Design review of a minibinder against a Firestonebacteria HPr domain

The starting design was a 65-residue minibinder whose two helices lay across a mostly helical face of its target, an HPr domain-containing protein from Candidatus Firestonebacteria bacterium. All structures and binding outcomes here were estimated by computation, and none was measured.

Target sequence: MLSQEITIVNRLGLHARAAAQLVRMANEYPCDIHLDKDGQVSNAKSVMEVLMLGATAGTSIKVSADGEKEDEALKAIVALFDARFHELE

Starting design: SEEEEEIEEEIEEDIELLIELYEDYRKYMEENKDKLGEEEKKKIKKIYIEWMRELIEEIKEKLGQ

The two are predicted to dock like this:
Amino acid sequence: MLSQEITIVNRLGLHARAAAQLVRMANEYPCDIHLDKDGQVSNAKSVMEVLMLGATAGTSIKVSADGEKEDEALKAIVALFDARFHELE
Amino acid sequence: SEEEEEIEEEIEEDIELLIELYEDYRKYMEENKDKLGEEEKKKIKKIYIEWMRELIEEIKEKLGQ
């Protein structure tokens, strides 16, 4: 299992469009992927669970990947956050 | 125009996202039906409806409503 802390940098945070991108990316990998916000753990392969985090800009999230291709999955997910979910702000 | 076609494509994508949200909501509620109490189900349903409303409002703005 690998994990990394990130900070949400896109203005709208994990809103519906960002959550969908995250979930689509996570579903490309066979490993388990989770988001932890202050002890609330969500399955990154479920849009509803991601949305229920209520994660806004500036929020710290711990991303974890456990299983086959966990290193690739973690890098891809972190890169998506760093790219602001391809949003202009 | 090209700008109108881009906006129409964005609307189509938003509609597809509404469908994905519904299917994910239905799957989540079914998979967790034995673990969720009635109050929890109500809260999750409200969260889902709120996000649907926001997407619909964005679509209305793109249509000039």
């Amino acid at each position: 299992m690998l994990s990394q802390e990130i900070t949400i940098v896109n203005r709208l945070g994990l809103h519906a469009r960002a959550a969908a991108q995250l979930v689509r990316m996570a579903n490309e990998y066979p490993c388990d992927i989770h988001l932890d916000k202050d002890g609330q753990v969500s399955n990154a392969k479920s849009v509803m669970e991601v949305l229920m985090l209520g994660a806004t800009a500036g929020t710290s999230i711990k991303v974890s990947a456990d299983g086959e291709k966990e290193d690739e999955a973690l890098k891809a997910i972190v890169a998506l956050f760093d790219a602001r979910f391809h949003e202009l702000e | 125009s090209e700008e109108e076609e881009e906006i129409e494509e964005e609307i189509e994508e938003d509609i597809e996202l509404l469908i994905e949200l519904y299917e994910d909501y239905r799957k989540y509620m079914e998979e967790n039906k034995d673990k969720l109490g009635e109050e929890e189900k109500k809260k999750i349903k409200k969260i889902y409806i709120e996000w649907m409303r926001e997407l619909i409002e964005e679509i209305k703005e793109k249509l000039g409503q």

At one end of the site, binder Y25, Y28, I44, I47 and Y48 gathered around target M48 and M52, with binder D24 hydrogen bonding nearby. In the middle, binder L17, L21, W51 and L55 covered a surface that included target H15, A16, V47 and L51. Salt bridges joined binder D14 and E58 to target R17, and binder E20 to target R24. Each round mutated the best design so far, initially this one.

1. The first round combined D24Q and L55F. Binder D24 had hydrogen bonded to target S46 and the backbone of V47 and M48, while binder L55 rested on target A16. With these mutations, the predicted association seemed to deteriorate. Of those hydrogen bonds, the glutamine kept only the one to V47, although the phenylalanine reached both target A16 and R17. The longer side chain at position 24 probably fitted less well against the target backbone.

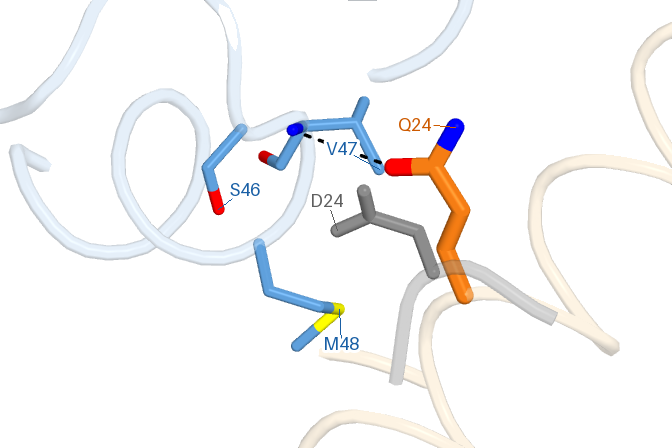
D24Q beside target S46, V47 and M48, with the old side chain in gray, the new one in orange and target residues in blue. Throughout, dashed lines are the polar contacts of just the one model drawn; only those that persist from model to model count as bonds in the text.

2. D24N changed the same aspartate in the first helix, and E58M replaced the second helix's salt bridge partner for target R17. So edited, the binder was predicted to bind less strongly. It could not be placed reliably, so its contacts were unknown. Both mutations removed a negative charge, and either could have been responsible.

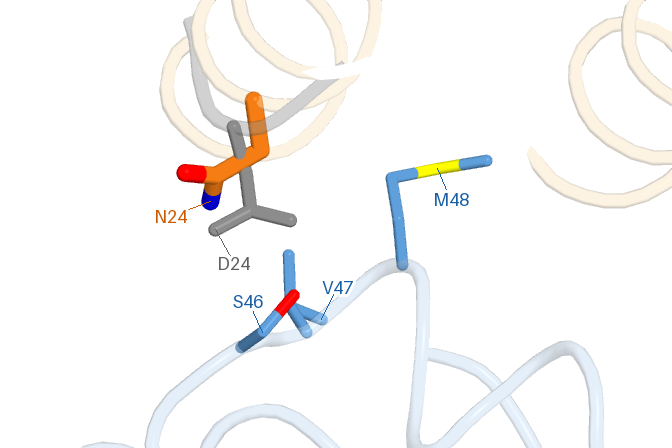
D24N with target S46, V47 and M48.

3. D24Q returned alongside Y25V and L55D, which replaced binder side chains lying on target M48 and A16, respectively. For predicted binding, the combination was highly detrimental. No dependable pose emerged. Disturbing the hydrogen bonds at position 24 while shrinking its aromatic neighbour may have left too little grip around target M48.

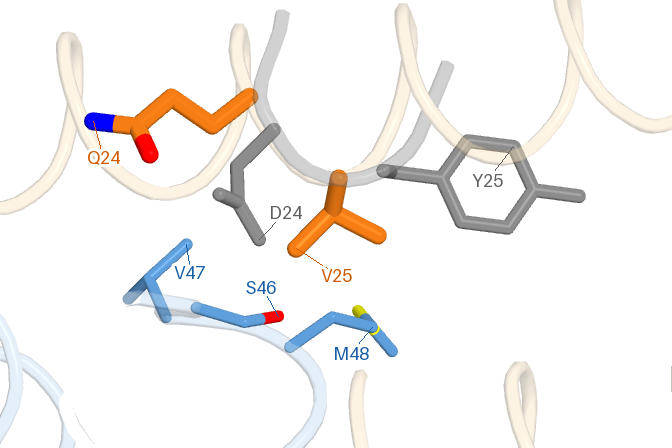
D24Q and Y25V near target S46, V47 and M48.

4. L17M and Y28V altered the binder leucine on target A16 and R17 and the tyrosine spanning target M48, E49 and M52. Computationally, this variant bound unfavorably compared with the best design so far. Its placement was uncertain, but a short valine was unlikely to cover the same surface as a tyrosine ring.

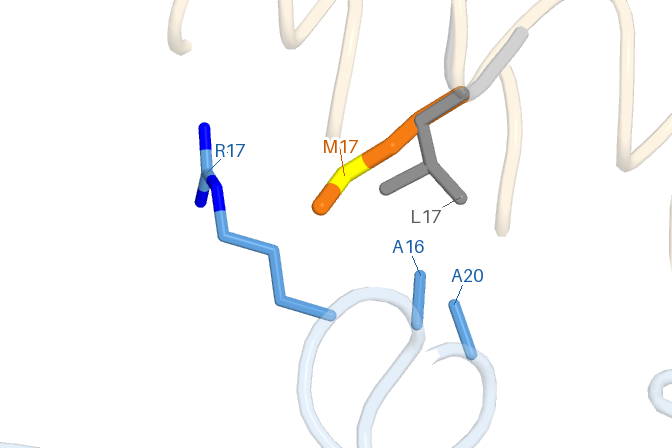
L17M with target A16, R17 and A20, the variant laid onto the earlier design's pose.

5. D14W replaced an acid paired with target R17, and W51L replaced the tryptophan lying against target H15 and L51. With this pair, the modelled association seemed to deteriorate sharply. There was no trustworthy pose to inspect. Trading a salt bridge for a bulky ring was a plausible cost, though it could not be separated from the change at binder position 51.

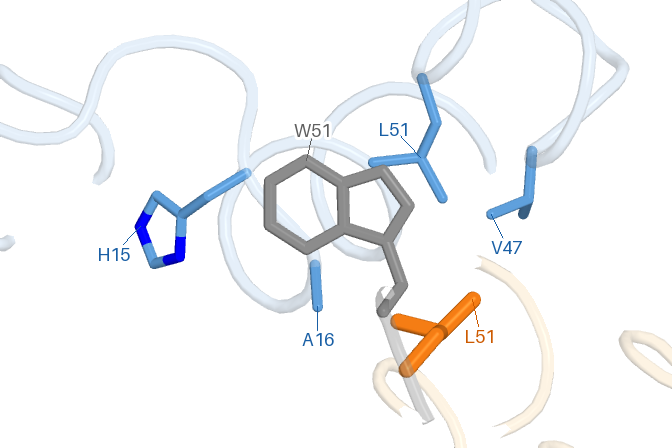
W51L among target H15, A16, V47 and L51.

6. L17R and E58L changed two binder neighbours of target R17, one that had packed against it and one that had paired with its charge. Edited this way, the binder was expected to bind far less strongly. The geometry was unresolved, but adding a positive charge and removing a negative one beside an arginine probably made the approach unfavorable.

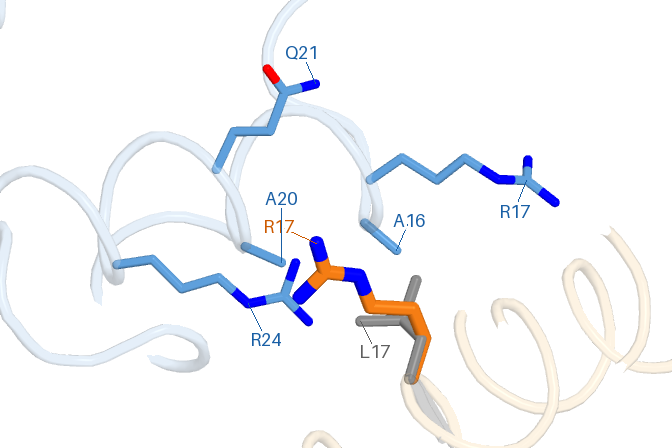
L17R with target A16, R17, A20, Q21 and R24, the variant superimposed on the earlier design's pose.

7. D14Q and Y25W acted at opposite ends of the site, where the old residues had met target R17 and M48. For binding, they were predicted to be detrimental. The binder adopted a different pose, in which the glutamine only grazed target R11 and the tryptophan found no lasting partner. Altering both ends may have loosened the original alignment.

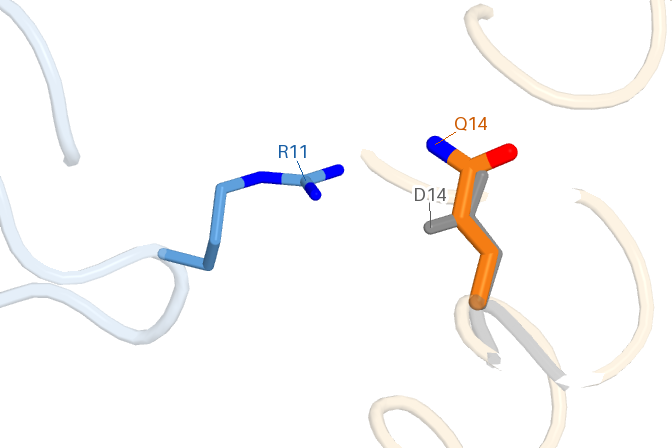
D14Q near target R11, with the old binder laid onto the new pose.

8. Y28T and W51L removed two binder rings, one from target M48, E49 and M52 and the other from target H15 and L51. Computationally, the variant bound very unfavorably compared with the starting design, still the best design so far. It had no well-defined placement. Losing so much packing surface at once was a possible cause.

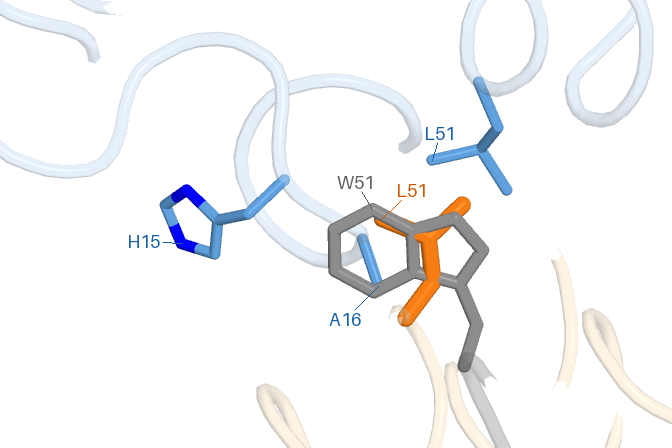
W51L beside target H15, A16 and L51.

9. E16R changed a binder residue with no persistent target contact, and D24S shortened the aspartate at target S46, V47 and M48. With these mutations, the predicted association seemed to improve greatly, and both were carried forward. The serine hydrogen bonded to target S46 and the M48 backbone, while the arginine stayed off the interface. Binder L21 gained packing on target M48 and L51, and binder E13 took over from E20 in pairing with target R24. The small hydroxyl side chain probably let the helix settle better, although a contribution from E16R was not excluded.

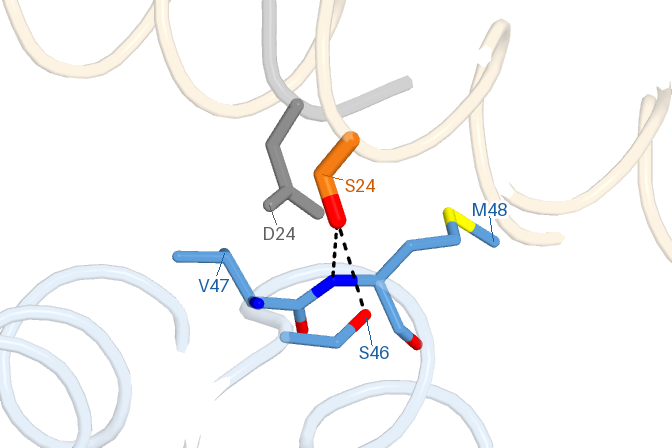
D24S against target S46, V47 and M48.

10. I47L, Y48V and K62A all fell in the second helix, where I47 and Y48 had touched target M48 and K62 had sat near the like charge of target R17. So changed, the binder was predicted to bind much less strongly. The valine still touched M48, but the leucine and alanine made no stable contact, and binder L21 lost its recently gained packing. Thinner hydrophobic cover apparently outweighed any relief from removing the lysine.

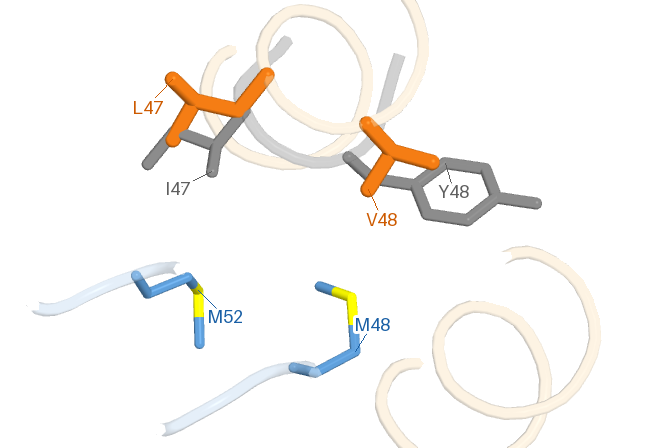
Y48V and I47L with target M48 and M52.

11. W51A removed the ring covering target H15, A16 and L51, and E58D shortened an acid paired with target R17. For predicted binding, the pair was beneficial, and it entered the best design so far. The alanine only brushed the target, and the aspartate kept the salt bridge. Binder E54 now hydrogen bonded to target H15 and binder I47 reached target L51, though binder L17 and L21 lost some packing. Removing the ring may have given neighbouring residues room to engage.

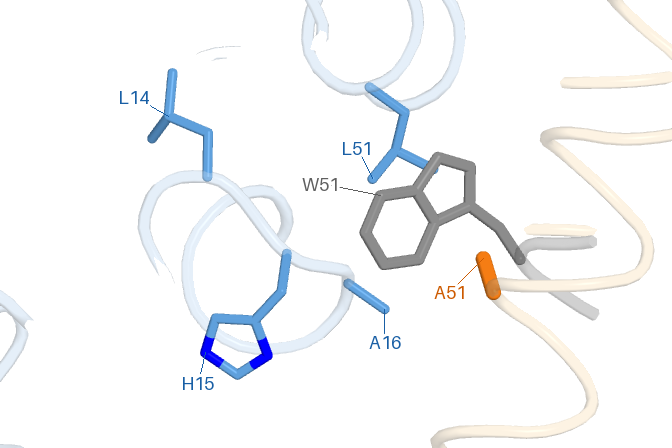
W51A with target L14, H15, A16 and L51.

12. L17Y, E20W and A51R replaced, in turn, a leucine on target A20, an acid again paired with target R24, and the new alanine. Computationally, this binder compared very unfavorably with the best design so far. The tyrosine hydrogen bonded to target R24, the tryptophan lay on target A20, V23 and V47, and the arginine touched target L51. However, binder S24 and E54 lost their hydrogen bonds to target M48 and H15. The added bulk may have displaced interactions worth more than the new ones.

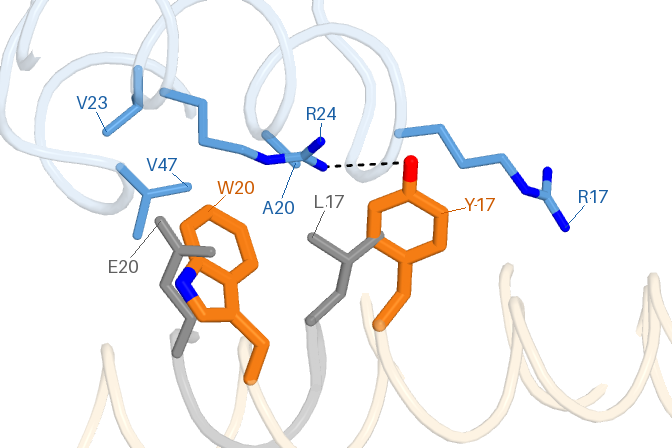
L17Y and E20W with target R17, A20, V23, R24 and V47.

13. D14S removed a partner of target R17, L21M changed a light contact around target V47, and E54M replaced the acid bonded to target H15 and the A16 backbone. With all three, the computed association seemed to deteriorate badly. Both methionines packed against the target, but the hydrogen bonds from position 54 were gone and the serine made no lasting contact. Nonpolar packing was apparently a poor substitute for those polar interactions.

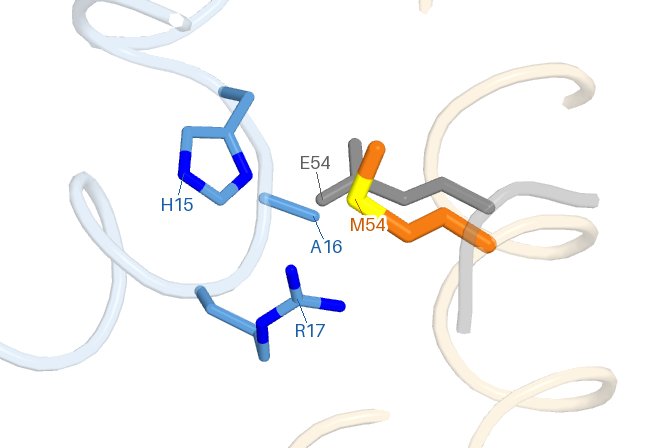
E54M beside target H15, A16 and R17.

14. K42R and K43H changed two binder lysines without steady contacts, while A51E extended the alanine that skimmed target A16 and L51. Edited in this way, the binder was predicted to bind more strongly, and all three mutations were kept. The glutamate packed on both target residues and hydrogen bonded to the A16 backbone, while binder E54 let go of target H15. A carboxylate suits the exposed amide groups at the start of a helix, so A51E, the only one of the three to make contact, was the likeliest contributor.

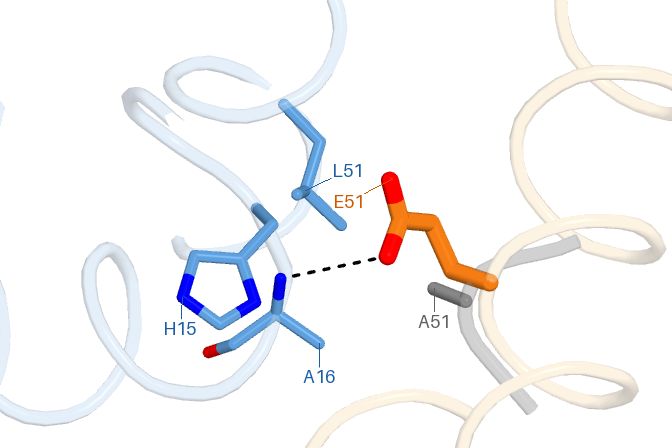
A51E with target H15, A16 and L51.

15. D14E lengthened an acid paired with target R17, E51R reversed the charge at the target A16 backbone, and L55K replaced a leucine touching both. For binding, the set was predicted to be severely detrimental. Binder E14 kept its salt bridge and S24 regained a bond to target S46, but binder R51 lacked the backbone hydrogen bond. The lysine sat close to target R17, which lost its pairing with binder D58. Positive charge appeared poorly suited to this patch.

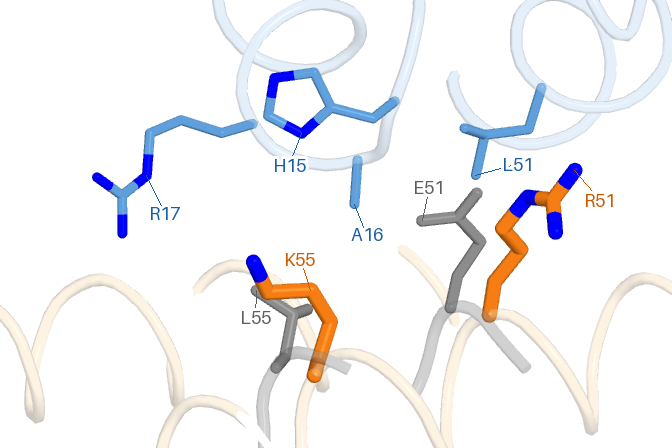
E51R and L55K near target H15, A16, R17 and L51.

16. D14L replaced the aspartate at target R17, and I47V trimmed an isoleucine that by now touched target M48, L51 and M52. Computationally, the variant bound unfavorably relative to the best design so far. The leucine packed on R17 without balancing its charge, and the valine reached only target L51. Either loss could have explained the decline.

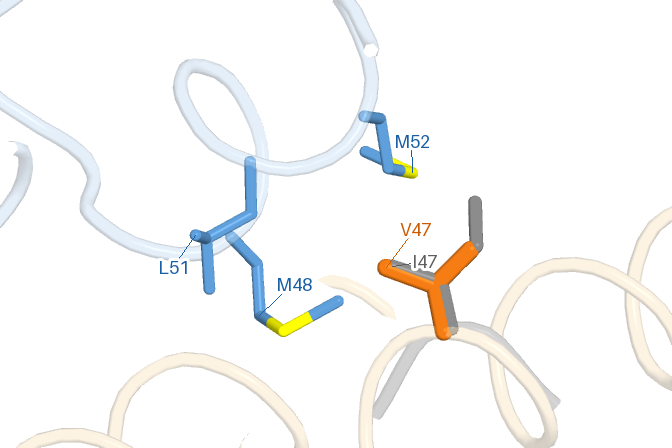
I47V against target M48, L51 and M52.

17. Y25L, E51M and D58Q changed the binder's contacts with target M48, the A16 backbone and R17, respectively. With these mutations, the predicted association seemed to deteriorate steeply. No reliable arrangement was found, leaving the removal of two acids from the same region as a reasonable but unconfirmed explanation.

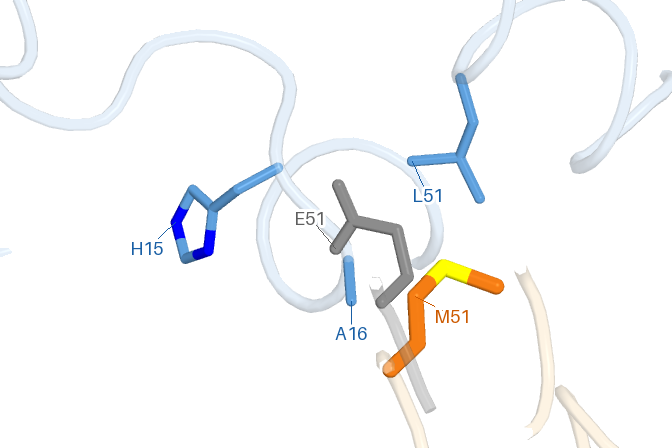
E51M beside target H15, A16 and L51.

18. L36M altered a binder loop residue with no regular target contact, and L55D replaced the leucine on target A16 and R17. So edited, the binder was expected to bind about as strongly, and neither mutation was carried forward. The aspartate formed a salt bridge with R17, perhaps offsetting the lost packing, while the methionine stayed uninvolved. This hinted that the other mutations drove the decline in round 3, although the surrounding design had since changed.

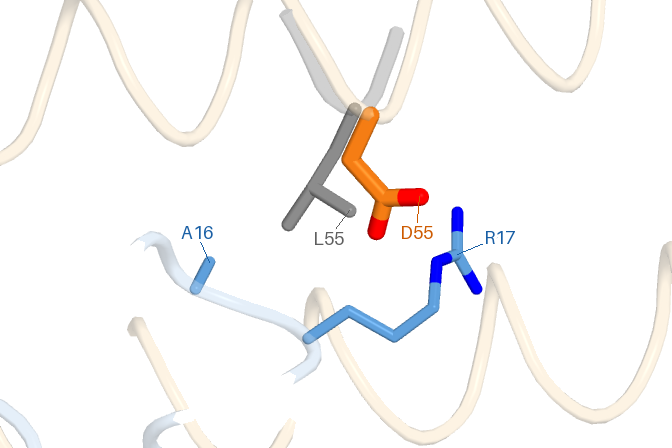
L55D with target A16 and R17.

19. E13R reversed a binder charge paired with target R24, and Y25D replaced a ring resting on target M48. For modelled binding, the pair was strongly detrimental. The arginine made no sustained contact, while the aspartate still touched M48. A lost salt bridge and a charge placed against a nonpolar side chain were both plausible costs.

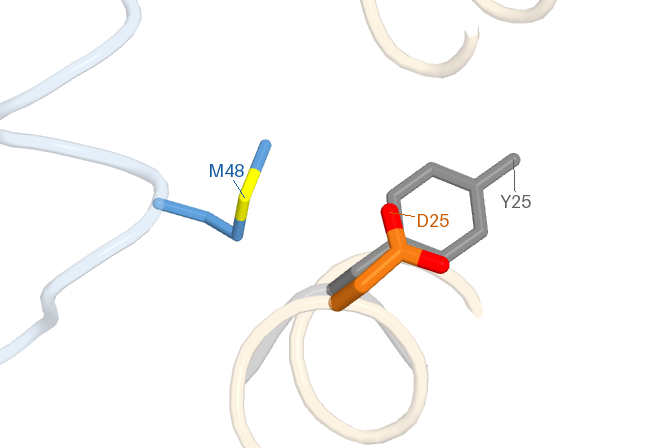
Y25D next to target M48.

The best design overall came from round 14 and differed from the start by E16R, D24S, K42R, K43H, W51E and E58D. It was predicted to bind far better than the starting design, with a confidently modelled interface.

Final design: SEEEEEIEEEIEEDIRLLIELYESYRKYMEENKDKLGEEEKRHIKKIYIEEMRELIEDIKEKLGQ

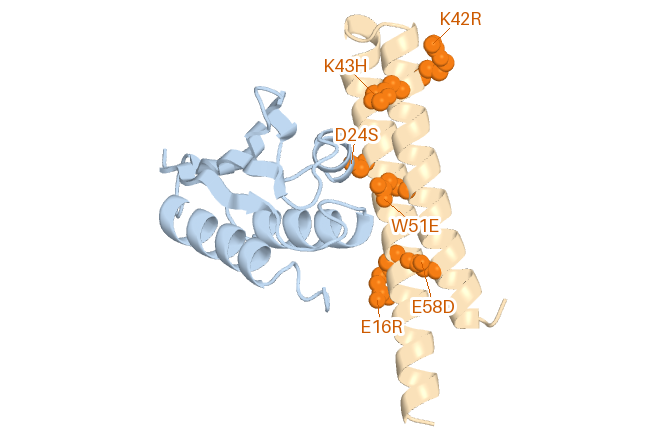
The final complex, with the target in pale blue, the binder in pale orange and side chains that differ from the start as orange spheres.

Because mutations always came in groups, the preferences of single positions remained inferences. Around target M48, L51 and M52, the predictions favored broad hydrophobic cover, supplied by binder Y25, Y28, I44, I47 and Y48. Every variant that shrank one of these was predicted to bind worse. Beside them, the favored residue at binder position 24 was a small serine, hydrogen bonded to the backbone of target V47 and M48, whereas variants with asparagine or glutamine fared poorly.

Across the rest of the site, the predictions favored acids: binder D14 and D58 for target R17, binder E13 and E20 for target R24, and binder E51 for the target A16 backbone. Leucines at binder positions 17 and 55 packed on target A16 and R17, with aspartate also tolerated at 55. The predictions argued against adding positive charge near target A16 and R17, replacing the interface acids with neutral side chains, and crowding binder positions 17, 20 and 51 with bulky residues.